Substitutions in a minibinder against an SMI1/KNR4 family protein

The target is an SMI1/KNR4 family protein from Streptomyces griseoluteus.

Target sequence: MGPPLLEPEIRAFEISHGIELPPQYRSFVAEVGDGPAGPAHGLLPLITPRPEADDGWAVDDEWARDRLPGRLASPFPLTEPAPGRLGAAAGTLTRGTLALADAGCGMYARLVLNGPHAGEIWLLDPDWGGFTPWERDFHSWYTKWLTGVSQPSQG

Starting binder: LRELLREMKAFLDRSRDLFLEIVMEFYDTPGHSREEARAFENFPKTFKRIMGKIADLYDELKAEVERQ

Predicted starting complex, target first:
Amino acid sequence: MGPPLLEPEIRAFEISHGIELPPQYRSFVAEVGDGPAGPAHGLLPLITPRPEADDGWAVDDEWARDRLPGRLASPFPLTEPAPGRLGAAAGTLTRGTLALADAGCGMYARLVLNGPHAGEIWLLDPDWGGFTPWERDFHSWYTKWLTGVSQPSQG
Amino acid sequence: LRELLREMKAFLDRSRDLFLEIVMEFYDTPGHSREEARAFENFPKTFKRIMGKIADLYDELKAEVERQ
């Protein structure tokens, strides 16, 4: 897990890509850390590659594609879930979203950055499940996972 | 044949919904061991391979019906 990001780092990222990060996620990377444990296989970092040398995802294709010029700022094209096998359409449909976590088997949790669904967490499965809402916001998504870990055994 | 296509589509749609429920439920639940997480990945892989073949058949049959 990288340390919490400094405000100038986050702002530089936002300016460079022409975006404003959803507030809950922005606060998380500023106050908690960049790429800590979390849902799925853990959170992908926003900025800081993991310093550990066991970084099999140092150049993740989804992470790298998100950082191509203009992609994060592009309007998110969906108002409703995209069903089924997306194929090449996945590249177009993921514009305006940021990969948060690798869910294995080509699936990703993605954060919607703009439009009426801004702030929502969607599950991307280009092979079968399509691209569909998962949780209403970053806090709900992360705390649902965290609550299961920290929930007292009292019923 | 139209009835068969309708039933196949309904099955594929329901199977997709069930698939998403299972995947999201698994990842919404923390505490899985590394071994459990890797074993779980076999389910999406196998499911998509098998259901993909059924979806391919549906697409072929639908296209044939539409050509007639």

All structures and binding effects here are predictions from computer-built interfaces, not measurements.

The first mutant combines S15R and F47L, and the result is a large predicted loss. In the starting binder, S15 on helix 1 grazes the target's W128, while F47 on helix 2 rests against it. The mutant cannot be placed reliably, so its contacts are unknown. Leucine may cover the tryptophan less well than an aromatic ring does, or arginine may crowd it. The starting design remains the incumbent, the best so far.

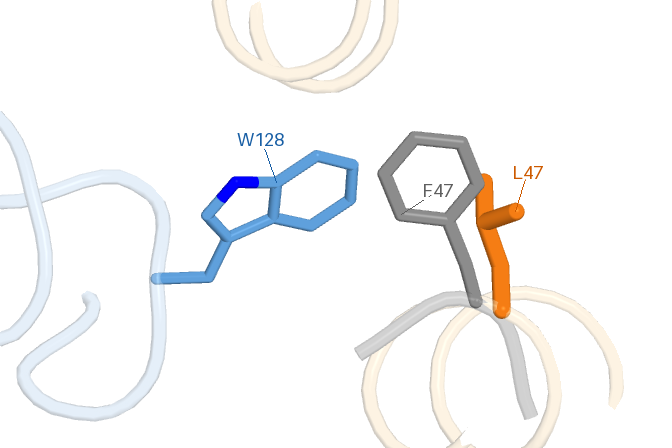
F47L beside target W128, with the old side chain in gray, the new one in orange and target residues in blue. The close-ups each come from a single predicted structure, whose polar contacts are dashed; a bond that most other predictions lack is treated as absent in the text.

With L20H and E41S, the binder is predicted to bind far more weakly. L20 lies against the target's G129 and T132, and E41 hydrogen-bonds to target H41 while touching C105. No dependable pose emerges. Histidine makes a hydrophobic contact more polar, and serine is probably too short to reach the target's histidine.

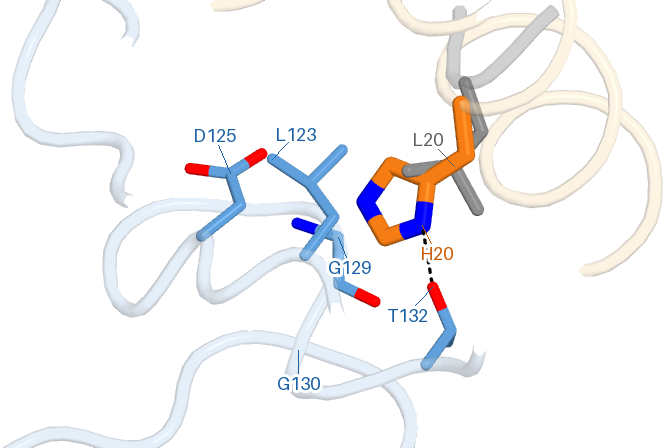
L20H with target L123, D125, G129 and T132.

R16S with D56E comes out behind in the prediction. The incumbent's R16 stretches along target P83 and G129 and hydrogen-bonds to the G129 backbone, while D56 forms a salt bridge with target R85. The mutant's placement is uncertain. Glutamate keeps the negative charge, whereas serine gives up both charge and reach, making R16S the likelier cause.

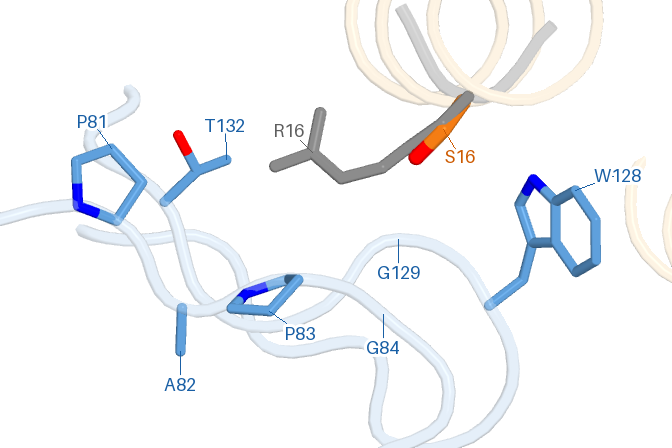
R16S with target P83, G84, W128 and G129.

Pairing S15R with A55S makes binding less likely, by the model. The binder's A55 sets its methyl group against target W128, and serine would add a hydroxyl to that nonpolar contact. No trustworthy pose is found. Both mutants containing S15R fall behind, but each also alters another neighbor of the tryptophan, so the arginine's share is unclear.

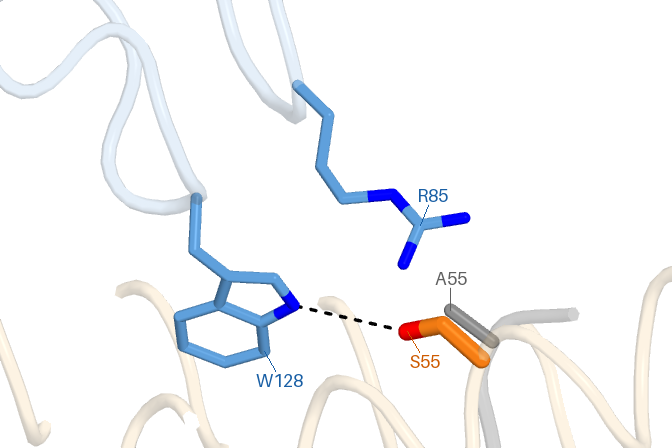
A55S with target R85 and W128.

E41K plus D59N gives a large predicted loss. Lysine reverses the charge of the binder residue that hydrogen-bonds to target H41, and asparagine neutralizes one that pairs with target R85. The model cannot settle on a complex, and losing either acid could be responsible.

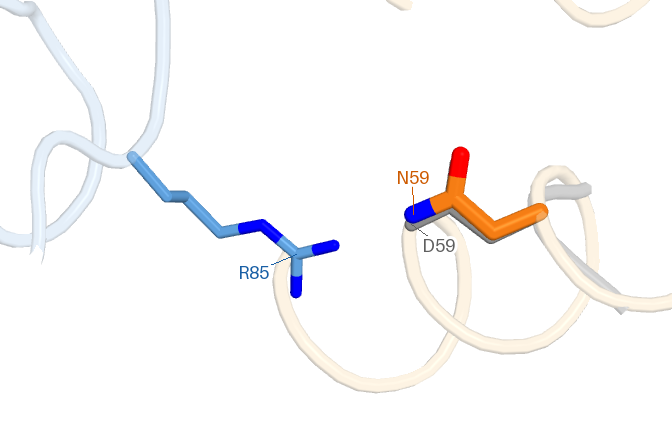
D59N near target R85, overlaid on the incumbent's pose.

The mutant carrying F19N and E41D is much less likely to bind, by the model, and has no reliable pose. In the incumbent, F19 spans the target's M107, W128 and G129, a largely nonpolar surface that a small amide would cover poorly. E41D is chemically milder, keeping the acid near target H41 but shortening it by one carbon.

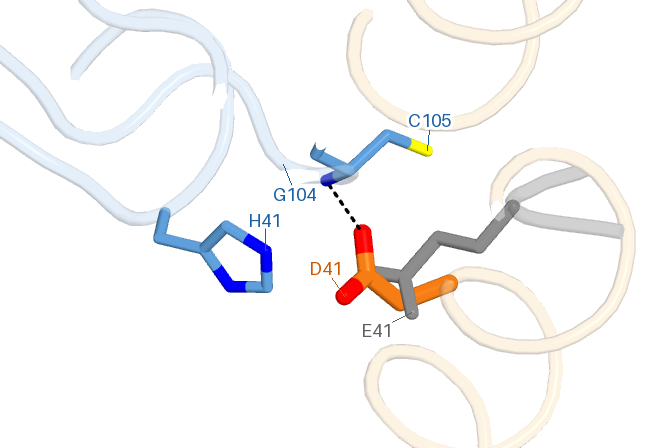
E41D with target H41, G104 and C105.

Y27H together with E41D produces a predicted gain. Near the end of helix 1, H27 reproduces the tyrosine's contacts with target A40, A103 and W134, including the hydrogen bond to the A103 backbone. D41 only brushes target H41 and C105, and the binder's P30 loses touch with target V149. These contacts do not explain the gain. Still, aspartate is evidently acceptable here, which points to F19N as the problem in the previous mutant. Both substitutions enter the incumbent.

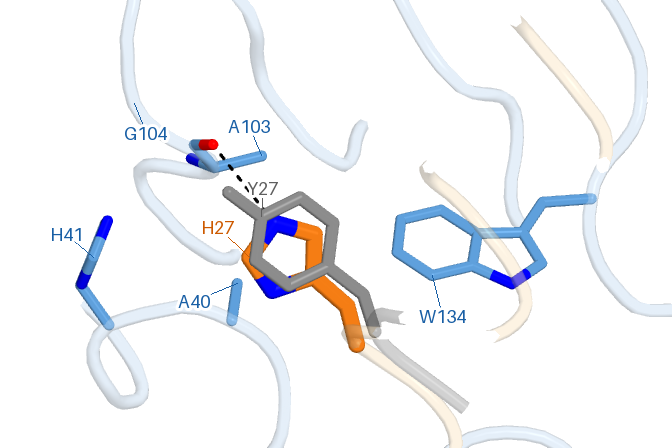
Y27H with target A40, A103 and W134.

Next come R16N and K48R, which fall far behind in the prediction. In the current model, R16 hydrogen-bonds to the target's W128 backbone. K48, on helix 2, lies along W128, forms salt bridges with target D125 and D127, and hydrogen-bonds to the C105 backbone. The mutant has no convincing placement. Asparagine lacks arginine's reach, and although K48R keeps the charge, its broad guanidinium group may not fit where lysine's compact tip does.

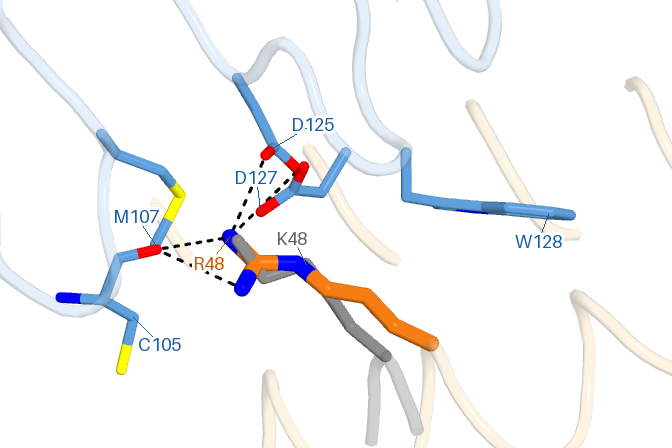
K48R with target C105, D125, D127 and W128.

A large predicted loss follows from M24E and A37E, with the pose left unresolved. The binder's M24 nestles against target L123 and W134, whereas A37 has no consistent partner. Putting a carboxylate on that hydrophobic patch is the more plausible cause, since a charge is costly to remove from water.

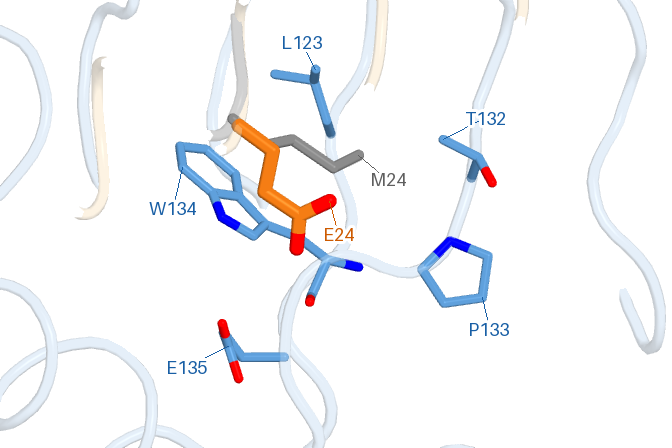
M24E near target L123 and W134, overlaid on the incumbent's pose.

With D28S and K45R, the binder is predicted to bind more tightly. D28 hydrogen-bonds to target W134 and touches K144, but it also sits close to the target's negatively charged E135. S28 keeps the hydrogen bond and the K144 contact without that like-charge pairing. R45 skims target C105 just as lysine does. Relief of repulsion is a reasonable inference, though neither substitution is tested alone. Both are carried forward.

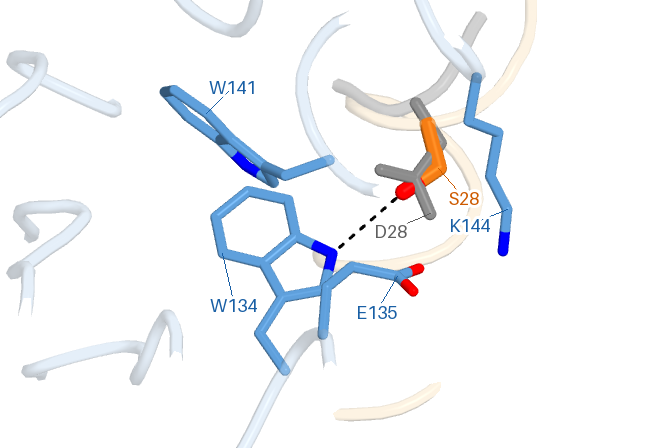
D28S with target W134, E135 and K144.

R45M with D56G leaves predicted binding essentially unchanged. M45 has the same faint contact with target C105 as arginine, while G56 gives up the salt bridge to target R85. That bridge appears dispensable, perhaps because it is exposed and the binder's D59 can pair with the same arginine. The incumbent stays, keeping R45 and D56.

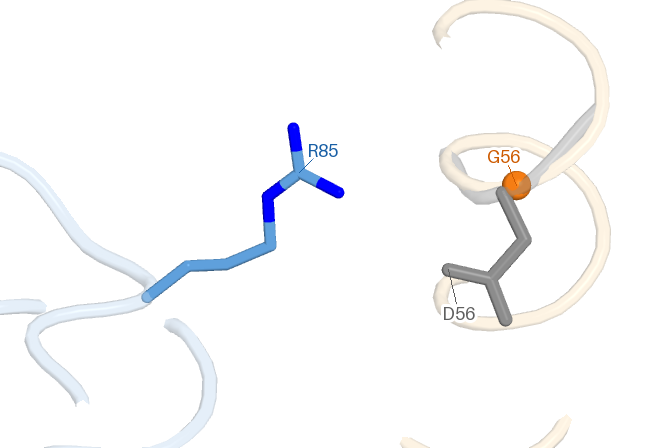
D56G with target R85.

F19Q and D41A make binding far less likely, by the model. In the incumbent, F19 covers target M107 and W128, and D41 now hydrogen-bonds to target H41 and touches C105. The mutant cannot be positioned with confidence. Glutamine, like asparagine before it, offers a polar group to a greasy surface, and alanine's side chain cannot hydrogen-bond.

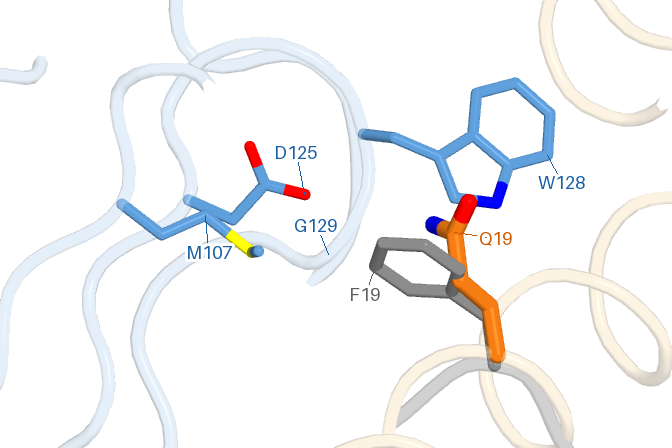
F19Q near target M107 and W128, overlaid on the incumbent's pose.

Combining R16D with D41S brings another large predicted loss and no usable pose. The binder's R16 runs along target G84, W128 and G129, donating a hydrogen bond to the W128 backbone. Aspartate is short and cannot act as that donor. Serine, aspartate and asparagine at position 16 all accompany losses, suggesting that length matters, though here the acid facing target H41 is removed too.

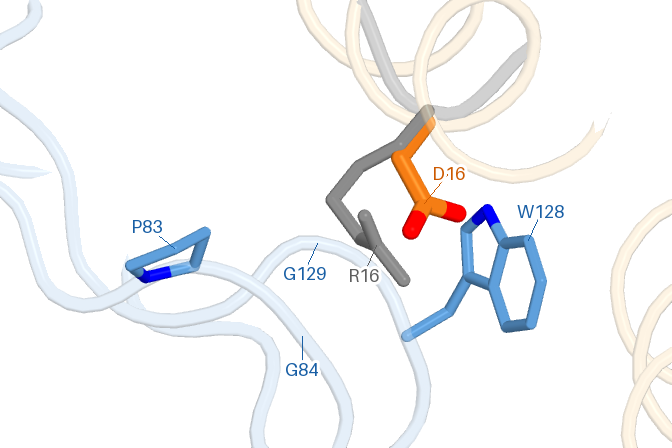
R16D near target G84, W128 and G129, overlaid on the incumbent's pose.

H27Y with D41N comes out behind in the prediction. The restored tyrosine touches target A40 and W134, as histidine does, and adds a hydrogen bond to the A103 backbone that the incumbent's current model lacks. N41 keeps the contact with target C105 but loses the hydrogen bond to H41. Since asparagine is about the size of aspartate, the charge may matter, although a preference for histidine at position 27 could also contribute.

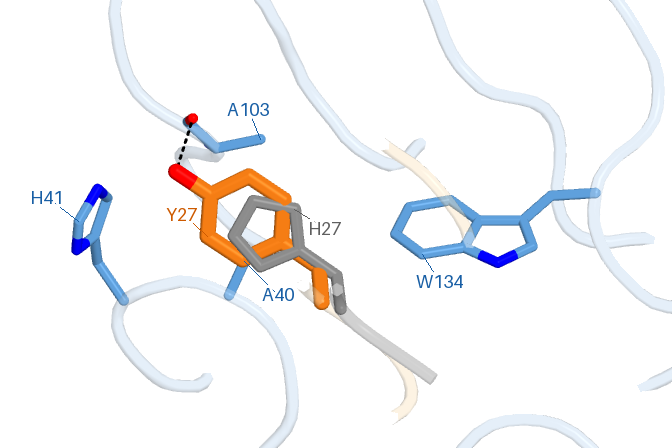
H27Y with target A40, A103 and W134.

The F19L and K48N mutant is predicted to bind much more weakly, and its contacts cannot be established. Leucine stays hydrophobic but offers no aromatic face to target M107 and W128. Asparagine has neither the charge nor the length with which K48 engages target D125 and D127. Either change could account for the result.

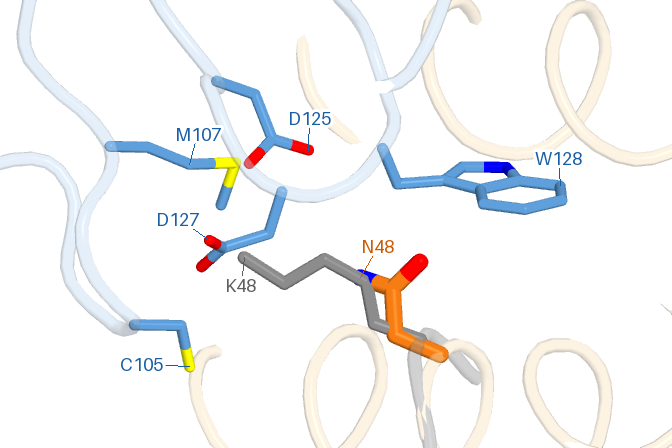
K48N near target C105, D125 and D127, overlaid on the incumbent's pose.

For D41R with A55F, the outcome is a predicted loss. R41 loses the hydrogen bond to target H41 and only grazes C105. F55 keeps alanine's contact with target W128 and extends to R85, while the salt bridge between R85 and the binder's D59 disappears, possibly displaced by the ring. The binder's V23 and R45 gain contacts with target L123 and C105, respectively, but the added packing apparently does not repay the lost polar interactions.

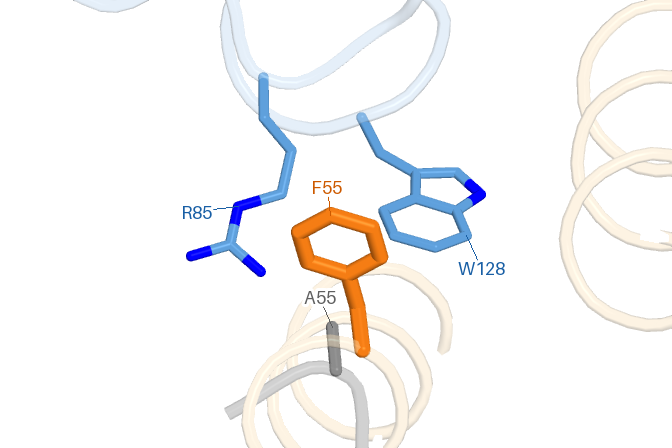
A55F with target R85 and W128.

A37I and N42E, both on helix 2, come out ahead in the prediction. Alanine hardly reaches target H41, whereas the larger, branched isoleucine sits against it. Position 42 has no lasting target contact as either asparagine or glutamate. The new packing is the visible explanation, although E42 could contribute through overall charge or helix stability. Both substitutions join the incumbent.

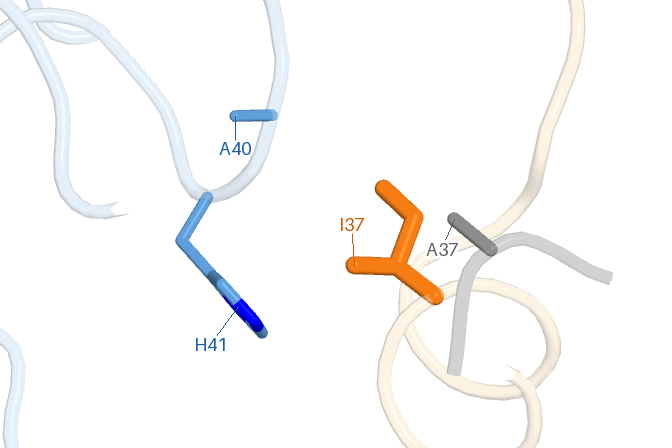
A37I with target A40 and H41.

With S28M and K48Y, binding is predicted to be weaker. M28 spreads over target P39, W134, W141 and K144 but forfeits serine's hydrogen bond to W134. Y48 still lies against target D125, D127 and W128 and hydrogen-bonds to D125, yet the salt bridges and the bond to the C105 backbone are gone. Again, broader packing does not seem to replace specific polar interactions, and the incumbent is retained.

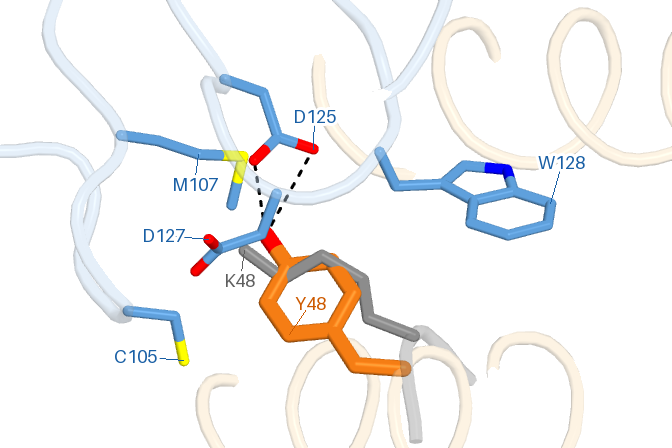
K48Y with target C105, D125, D127 and W128.

The best design overall carries Y27H, D28S, A37I, E41D, N42E and K45R. It shows a large predicted gain over the start, and its interface is modelled with confidence.

Final binder: LRELLREMKAFLDRSRDLFLEIVMEFHSTPGHSREEIRAFDEFPRTFKRIMGKIADLYDELKAEVERQ

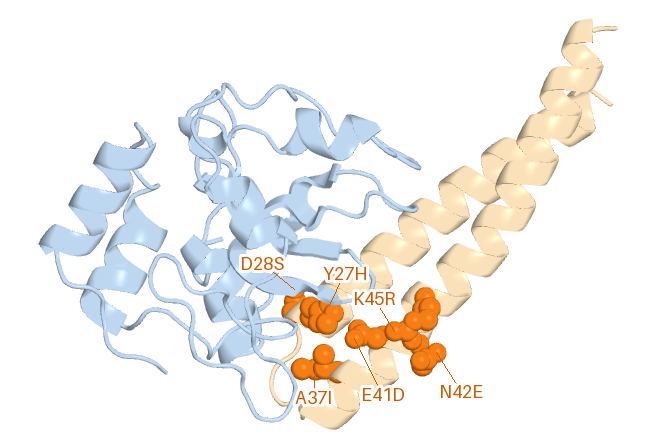
The final complex, with the target in pale blue, the binder in pale orange and side chains that differ from the start as orange spheres.

Against this target, the predictions favor a hydrophobic face around its W128 and M107, supplied by the binder's L12, F19, V23, P44, F47, M51 and A55. They favor keeping aromatic rings at 19 and 47 and a small nonpolar side chain at 55. Nearby, L20 covers target T132, and M24 covers L123 and W134. Polar or charged replacements at 19, 20 and 24 all accompany large predicted losses.

Around this core, the favored binder residues are a long arginine at 16 along the target's P83, G84, W128 and G129, lysine at 48 for target D125 and D127, and an acid at 41 with isoleucine at 37 for target H41. Near target W134, the predictions favor histidine at 27 and a small, neutral hydrogen-bonding residue at 28. In the final model, D56 and D59 pair with target R85, though D56 looks optional. R34 and R38 pair with target D55, but neither is tested by substitution.

The predictions argue against shortening R16, replacing K48, removing the acid at 41, or adding bulk at the expense of hydrogen bonds and salt bridges. Because every mutant changes two positions, these preferences remain inferences, best supported where different pairings agree.